# Side-chain swaps in a nanobody against aminopeptidase N

The target is aminopeptidase N from Gammaproteobacteria, possibly a single domain of it.

Target sequence: MAYTNIGNNLVNKHYTYSNNMTDTLAALTSATQAKLACQDNLLADFEQKWQHDGLVMDKWFALQATRPEENVLQNVIQLMDHPSFNFNNPNRLRALVGTFAGQNLKAFHAIDGSGYRFLTDILIKLNKSNPQVASRLIEPLIRFARYDNQRQTLMKRALERISETEDLSRDLFEKIEKALQ

Starting nanobody, numbered sequentially along the chain: QVQLQESGGGLVMTGGSLRLSCAVSGRTFLLFAVAWFRQAPGKEREFVSGMAWVVGETYSADSVKDRFTISRDKTKNTVYLQMNSLKPEDTAVYYCAASEEPLTRRGRTVKGYDYWGQGTQVTVSS

Every structure and binding verdict here is a prediction from a modelled interface, not a measurement.

## 1. F32Q and V54I

In the starting nanobody, our first reference, Phe32 in CDR1 rests on target Arg117 and Phe118, and Val54 in CDR2 on target Ile77 and Phe118. Is the F32Q, V54I mutant predicted to be the better binder?

No, it is predicted to be far worse. Binder Ile54 adds target Met80, but Gln32 keeps only target Arg117. Losing the contact between aromatic rings, with little in return, may be the cost.

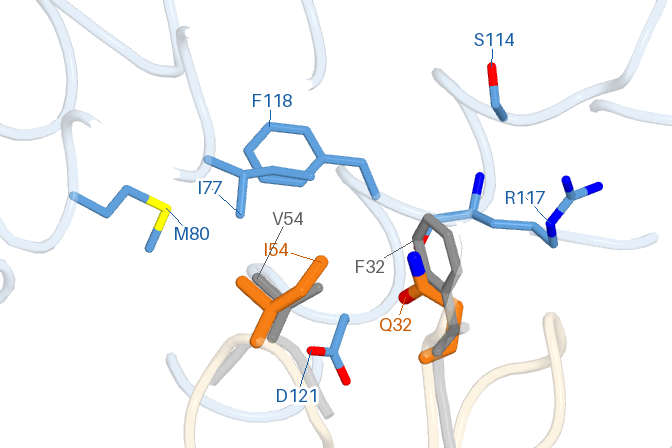
V54I and F32Q near target Ile77, Met80, Arg117 and Phe118, with old side chains gray, new ones orange and target residues blue. Throughout, dashed lines are the polar contacts of just the one model drawn; the text counts only contacts that most of the models share.

## 2. F32G and V54E

The same two binder residues share a largely hydrophobic patch around target Phe118. Is the nanobody a worse binder after F32G and V54E?

Yes, it is predicted to bind worse. Gly32 only grazes target Asp121, Glu54 keeps target Ile77, and binder Leu31 takes over target Arg117 and Phe118. That probably cannot offset removing a ring and putting a charge on a nonpolar surface.

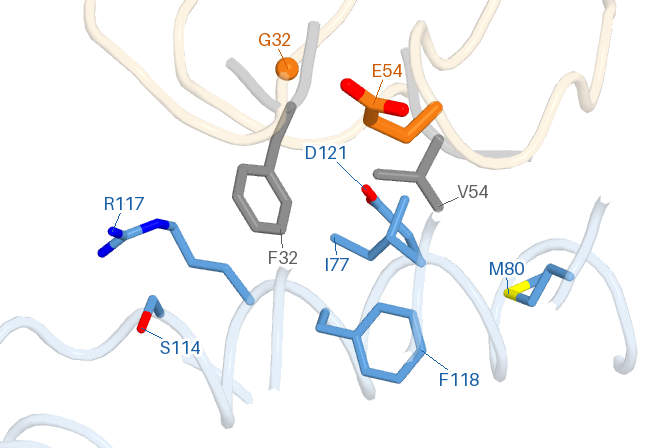
V54E and F32G near target Ile77, Arg117, Phe118 and Asp121.

## 3. F29L, A52H, T104I and R105S

Binder Phe29 lies against target Gln74, and Ala52 grazes target Asp121. In CDR3, Thr104 touches target Arg161 and hydrogen-bonds to Glu164, while binder Arg105 brushes target Glu164 and Glu166. How would these swaps change the interaction?

They are predicted to weaken it. The nanobody shifts: Leu29 adds target Leu73, the other new residues hold no steady contact, and binder Phe32 leaves target Arg117 and Phe118. No single swap can be blamed.

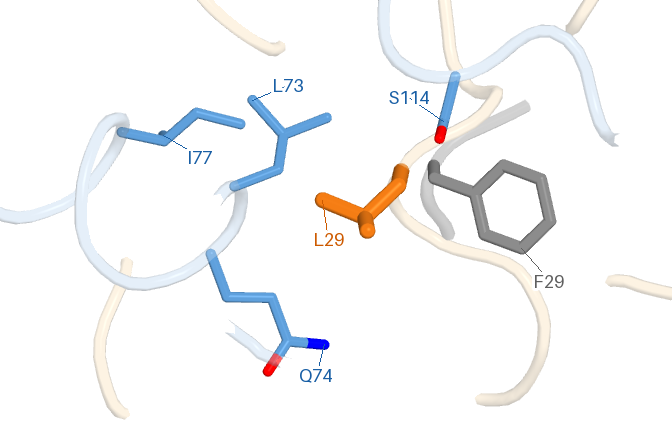
F29L near target Leu73 and Gln74, with the old binder laid onto the new pose.

## 4. F29L, F32A, Y59I and P102I

Binder Phe29 and Phe32 cover target Gln74, Arg117 and Phe118. Binder Pro102 sits on target Arg117 and Thr120, and Tyr59 skims target Glu166. Do these swaps leave binding unchanged?

No, predicted binding drops sharply, and the mutant cannot be placed reliably. Changing both side chains that lean on target Arg117 may contribute.

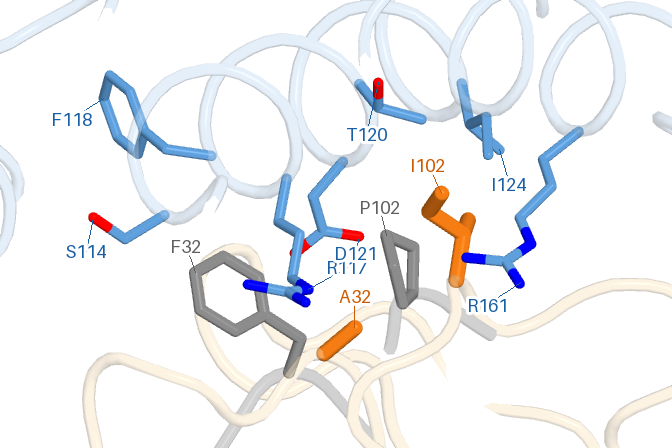
P102I and F32A near target Arg117, Phe118 and Thr120.

## 5. V55L and V110T

Val55 in CDR2 nestles against target Asp121, Ile122 and Lys125, while Val110 in CDR3 has no lasting contact. Is this mutant predicted to be the better binder?

Yes, it is predicted to be better, and it becomes the reference. Leu55 keeps those partners and reaches target Met80, although binder Val54 loses target Phe118. Binder Thr110 makes no steady contact, so leucine's longer hydrophobic reach is the likelier cause.

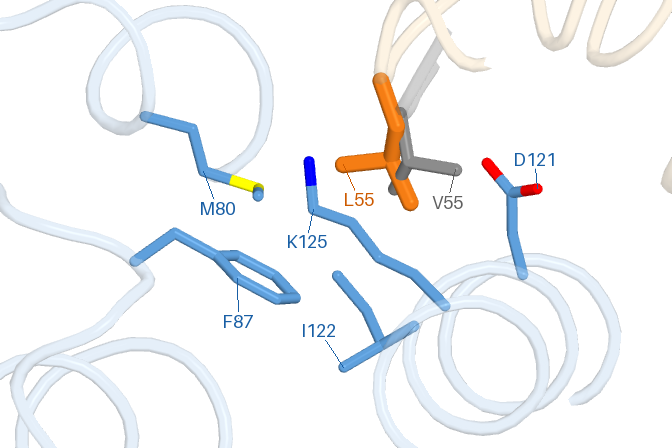
V55L near target Met80, Asp121, Ile122 and Lys125.

## 6. F32N, V54T, E57K and R105H

Binder Phe32 now meets target Arg117, Phe118 and Asp121, and Val54 meets target Ile77. Binder Glu57 forms a salt bridge with target Lys125, and Arg105 skims target Glu164 through Asp167. Is this mutant a worse binder than the reference?

Yes, it is predicted to bind far worse, with no dependable pose. Plausibly, binder Lys57 repels target Lys125 and the polar swaps at 32 and 54 sacrifice packing.

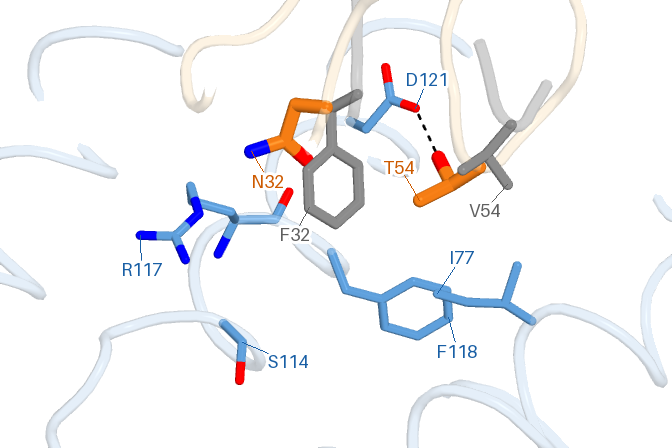
F32N and V54T near target Ile77, Arg117, Phe118 and Asp121.

## 7. A52R, V54I and G56K

In CDR2, Ala52 hardly reaches target Asp121, Val54 touches target Ile77, and Gly56 has no steady partner. How would these swaps change the interaction?

They are predicted to strengthen it, and this mutant becomes the reference. Arg52 forms a salt bridge with target Asp121, hydrogen-bonds to its backbone and leans on target Lys125. Lys56 pairs with target Asp81, and Ile54 takes over target Met80 from binder Leu55. Matching the two acids probably helps, though no swap is tested alone.

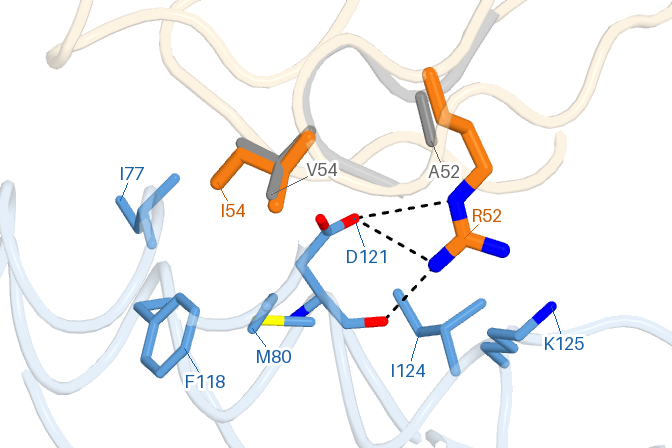
V54I and A52R near target Ile77, Met80, Asp121 and Lys125.

## 8. F29L, F32I and P102R

Binder Phe29 touches target Gln74. Binder Phe32 and Pro102 share target Arg117 and Asp121, and also reach target Phe118 and Thr120 respectively. Do these swaps leave binding unchanged?

No, predicted binding falls steeply. In a shifted pose, Leu29 adds target Leu73 and Ser114, Ile32 keeps only target Arg117, and binder Arg102 finds no steady partner. Binder Arg52 also loses its hydrogen bond, suggesting that the centre of the interface is disturbed.

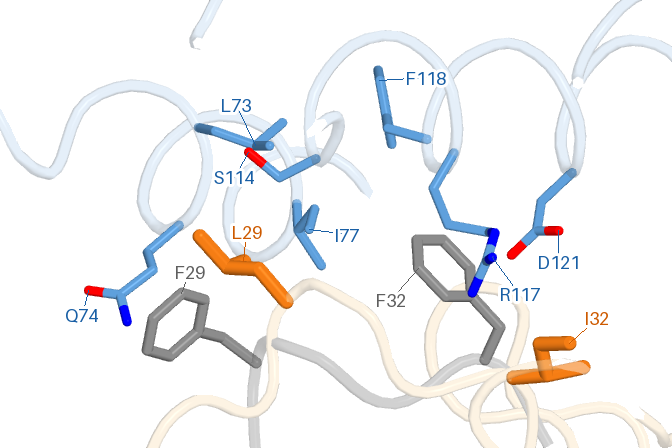
F29L and F32I near target Leu73, Gln74, Ser114 and Arg117.

## 9. F32Y, R52K, I54V and E101D

Binder Phe32 and Arg52 both meet target Asp121, Ile54 covers target Ile77 and Met80, and binder Glu101 pairs with target Arg161. Is this mutant predicted to be the better binder?

No, it is predicted to be far worse, and no trustworthy pose shows why. Each swap is conservative, but shorter charged side chains may fall short of their partners.

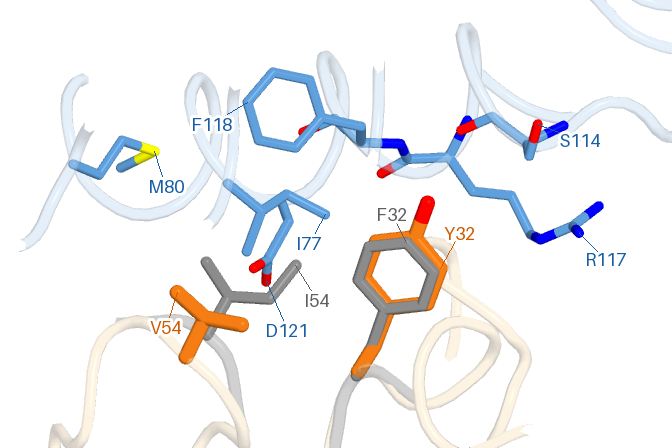
F32Y and I54V laid onto the earlier design's pose, near target Ile77, Met80, Arg117 and Phe118.

## 10. F32K and R105K

Binder Phe32 lies on target Arg117, Phe118 and Asp121, while binder Arg105 only brushes target Glu164 and Glu166. Is the nanobody a worse binder after these swaps?

Yes, it is predicted to bind far worse, and its placement is uncertain. Since binder position 105 is peripheral, the likelier problem is lysine's charge beside target Arg117.

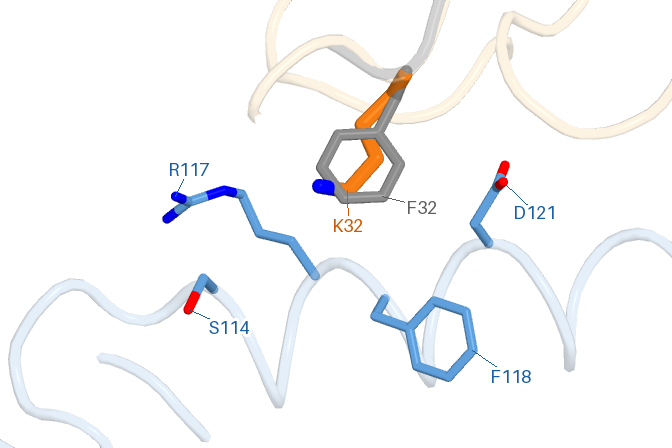
F32K laid onto the earlier design's pose, near target Arg117, Phe118 and Asp121.

## 11. F32R, E100W and T104N

Target Arg117 touches binder Phe32 and hydrogen-bonds to the backbone of binder Glu100. Binder Thr104 rests on target Ile124, Glu164 and Thr165. How would these swaps change the interaction?

They are expected to weaken it. Arg32 keeps target Phe118 and Asp121 and bonds to the backbone of target Ser114, but leaves Arg117. Binder Trp100 retains the backbone bond, and Asn104 bonds to the backbone of target Arg161. The contacts hardly explain the loss, though a more positive charge near target Arg117 might.

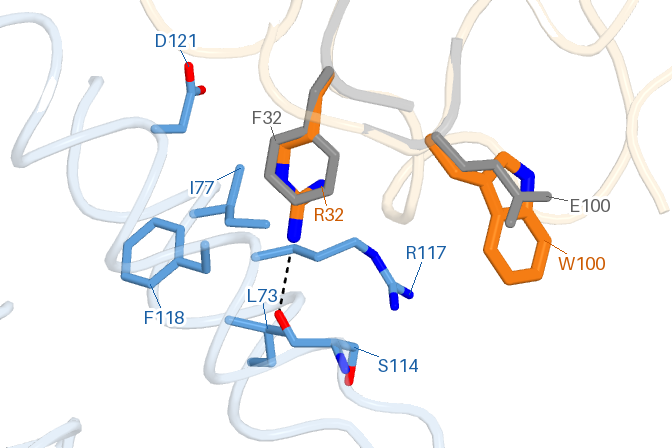
F32R and E100W near target Ser114, Arg117, Phe118 and Asp121.

## 12. E57R and P102A

Binder Glu57 pairs with target Lys125, and Pro102 fits against target Arg117, Thr120 and Asp121. Do these swaps leave binding unchanged?

No, predicted binding is much weaker, and no reliable pose emerges. Reversing a salt bridge's charge and removing the proline ring could each contribute.

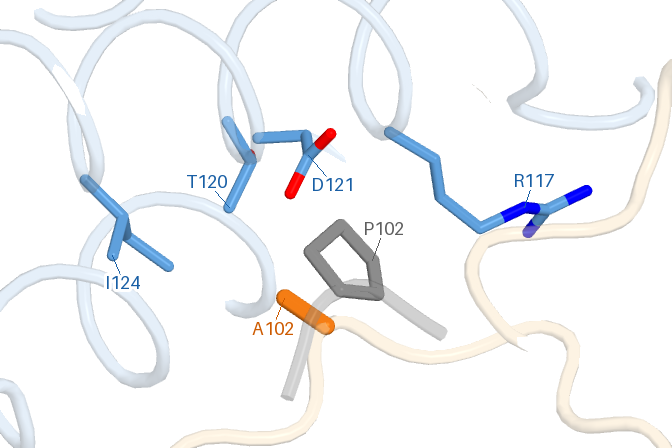
P102A near target Arg117, Thr120 and Asp121.

## 13. I54V and E57D

Binder Ile54 touches target Ile77 and Met80, while binder Glu57 lies along target Lys125 and pairs with its charge. Is this mutant predicted to be the better binder?

No, it is predicted to be comparable, so the reference stays. Val54 keeps target Ile77, and binder Asp57 keeps the salt bridge. Side-chain character seems to matter more than length here.

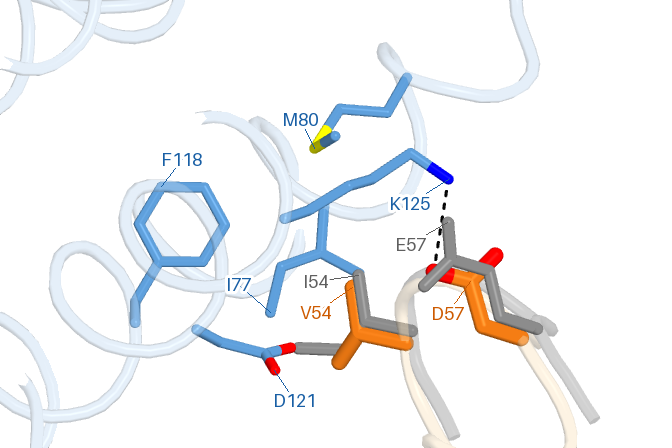
I54V and E57D near target Ile77, Met80 and Lys125.

## 14. F32M, R52F, R105S and R106Y

Binder Phe32 covers target Arg117, Phe118 and Asp121, the acid that binder Arg52 grips. Binder Arg105 grazes target Glu164, and binder Arg106 forms a salt bridge with it. Is this mutant a worse binder than the reference?

Yes, it is predicted to bind far worse. Met32 misses target Phe118, Phe52 scarcely reaches target Asp121, and binder Ser105 stays peripheral. Tyr106 hydrogen-bonds to target Lys128. The lost salt bridges are a plausible part of the cost.

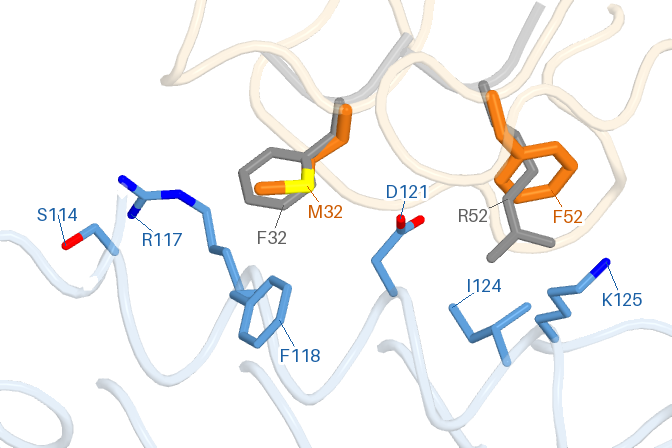
F32M and R52F near target Arg117, Phe118 and Asp121.

## 15. R52Y and L55S

Binder Arg52 bonds to target Asp121, and Leu55 sits among target Phe87, Asp121 and Lys125. How would these swaps change the interaction?

They are predicted to weaken it greatly. Tyr52 rests on target Ile124, and Ser55 hydrogen-bonds to target Asp121 but loses Phe87. Salt bridges to target Asp121, Lys125 and Arg161 disappear. The new hydrogen bonds and a bridge to target Lys128 apparently cannot compensate.

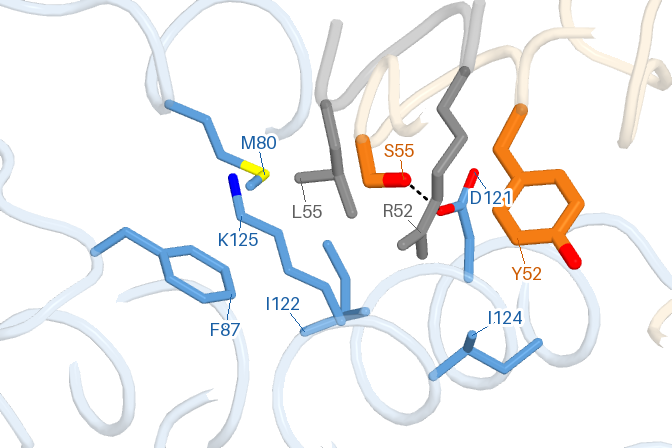
L55S and R52Y near target Phe87, Asp121, Ile124 and Lys125.

## 16. F32Q, P102Y, R105K and R106K

Binder Phe32 and Pro102 together cover target Arg117, Phe118, Thr120 and Asp121. Binder Arg105 skims target Glu164, while binder Arg106 pairs with that acid but sits near the like charge of target Arg161. Do these swaps leave binding unchanged?

No, predicted binding goes up, and this mutant becomes the reference. Gln32 hydrogen-bonds to target Arg161 and the backbone of target Arg117. Tyr102 lies on target Ile124 and bonds through its own backbone to target Arg161. The new lysines contribute little contact, while binder Glu100 gains a salt bridge to target Arg117 and Glu101 loses its bridge to target Arg161.

F32Q also appears in the first mutant, with the opposite outcome. Its value may depend on the rearranged CDR3 contacts.

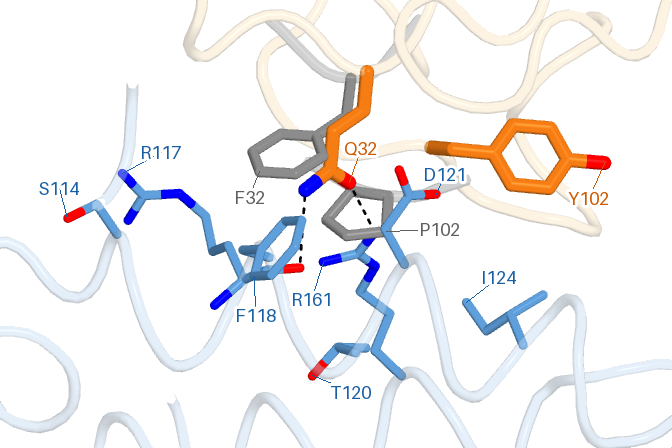
F32Q and P102Y near target Arg117, Asp121, Ile124 and Arg161.

## 17. F29L and E100Y

Binder Phe29 rests on target Gln74, and Glu100 pairs with target Arg117. Is this mutant predicted to be the better binder?

No, it is predicted to be far worse, with no convincing pose. Tyrosine cannot supply the salt bridge, and leucine may fit less well than the ring, but the effects cannot be separated.

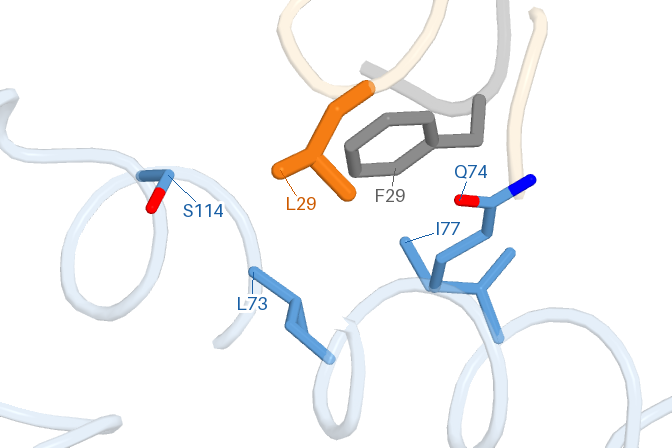
F29L near target Leu73, Gln74, Ile77 and Ser114.

## What does this target want from a binder?

The best design is mutant 16, predicted to bind far better than the start. It carries F32Q, A52R, V54I, V55L, G56K, P102Y, R105K, R106K and V110T.

Final sequence: QVQLQESGGGLVMTGGSLRLSCAVSGRTFLLQAVAWFRQAPGKEREFVSGMRWILKETYSADSVKDRFTISRDKTKNTVYLQMNSLKPEDTAVYYCAASEEYLTKKGRTTKGYDYWGQGTQVTVSS

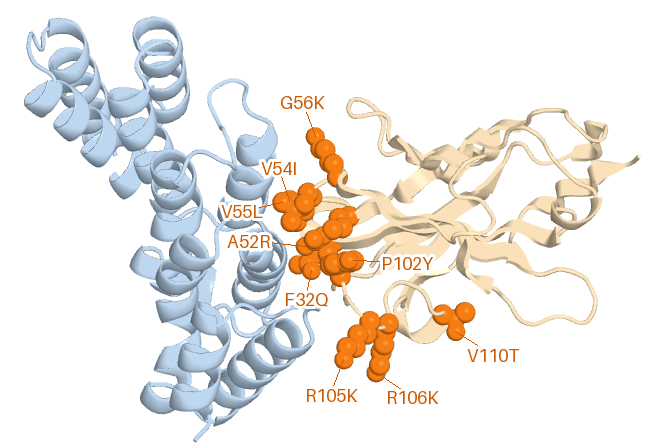
The final complex, with the target pale blue, the binder pale orange and side chains that differ from the start as orange spheres.

In CDR2, the predictions favor hydrophobic side chains bordered by complementary charges. Isoleucine or valine at 54 and leucine at 55 suit the patch of target Ile77, Met80, Phe87, Phe118 and Ile122. Binder Arg52, Lys56 and an acid at 57 pair with target Asp121, Asp81 and Lys125, respectively.

In CDR1 and CDR3, they favor Phe29 against target Gln74, with binder Glu100 and Glu101 beside target Arg117 and Arg161. Binder positions 32 and 102 appear best chosen together: the final design has glutamine with tyrosine, whereas every other mutant that replaces Phe32 fares worse.

The predictions disfavor mutants with a positive charge at binder position 32 or 57, an aromatic residue at 52 or 100, serine at 55 or leucine at 29. These swaps always come with others, so each is a caution and not an isolated effect.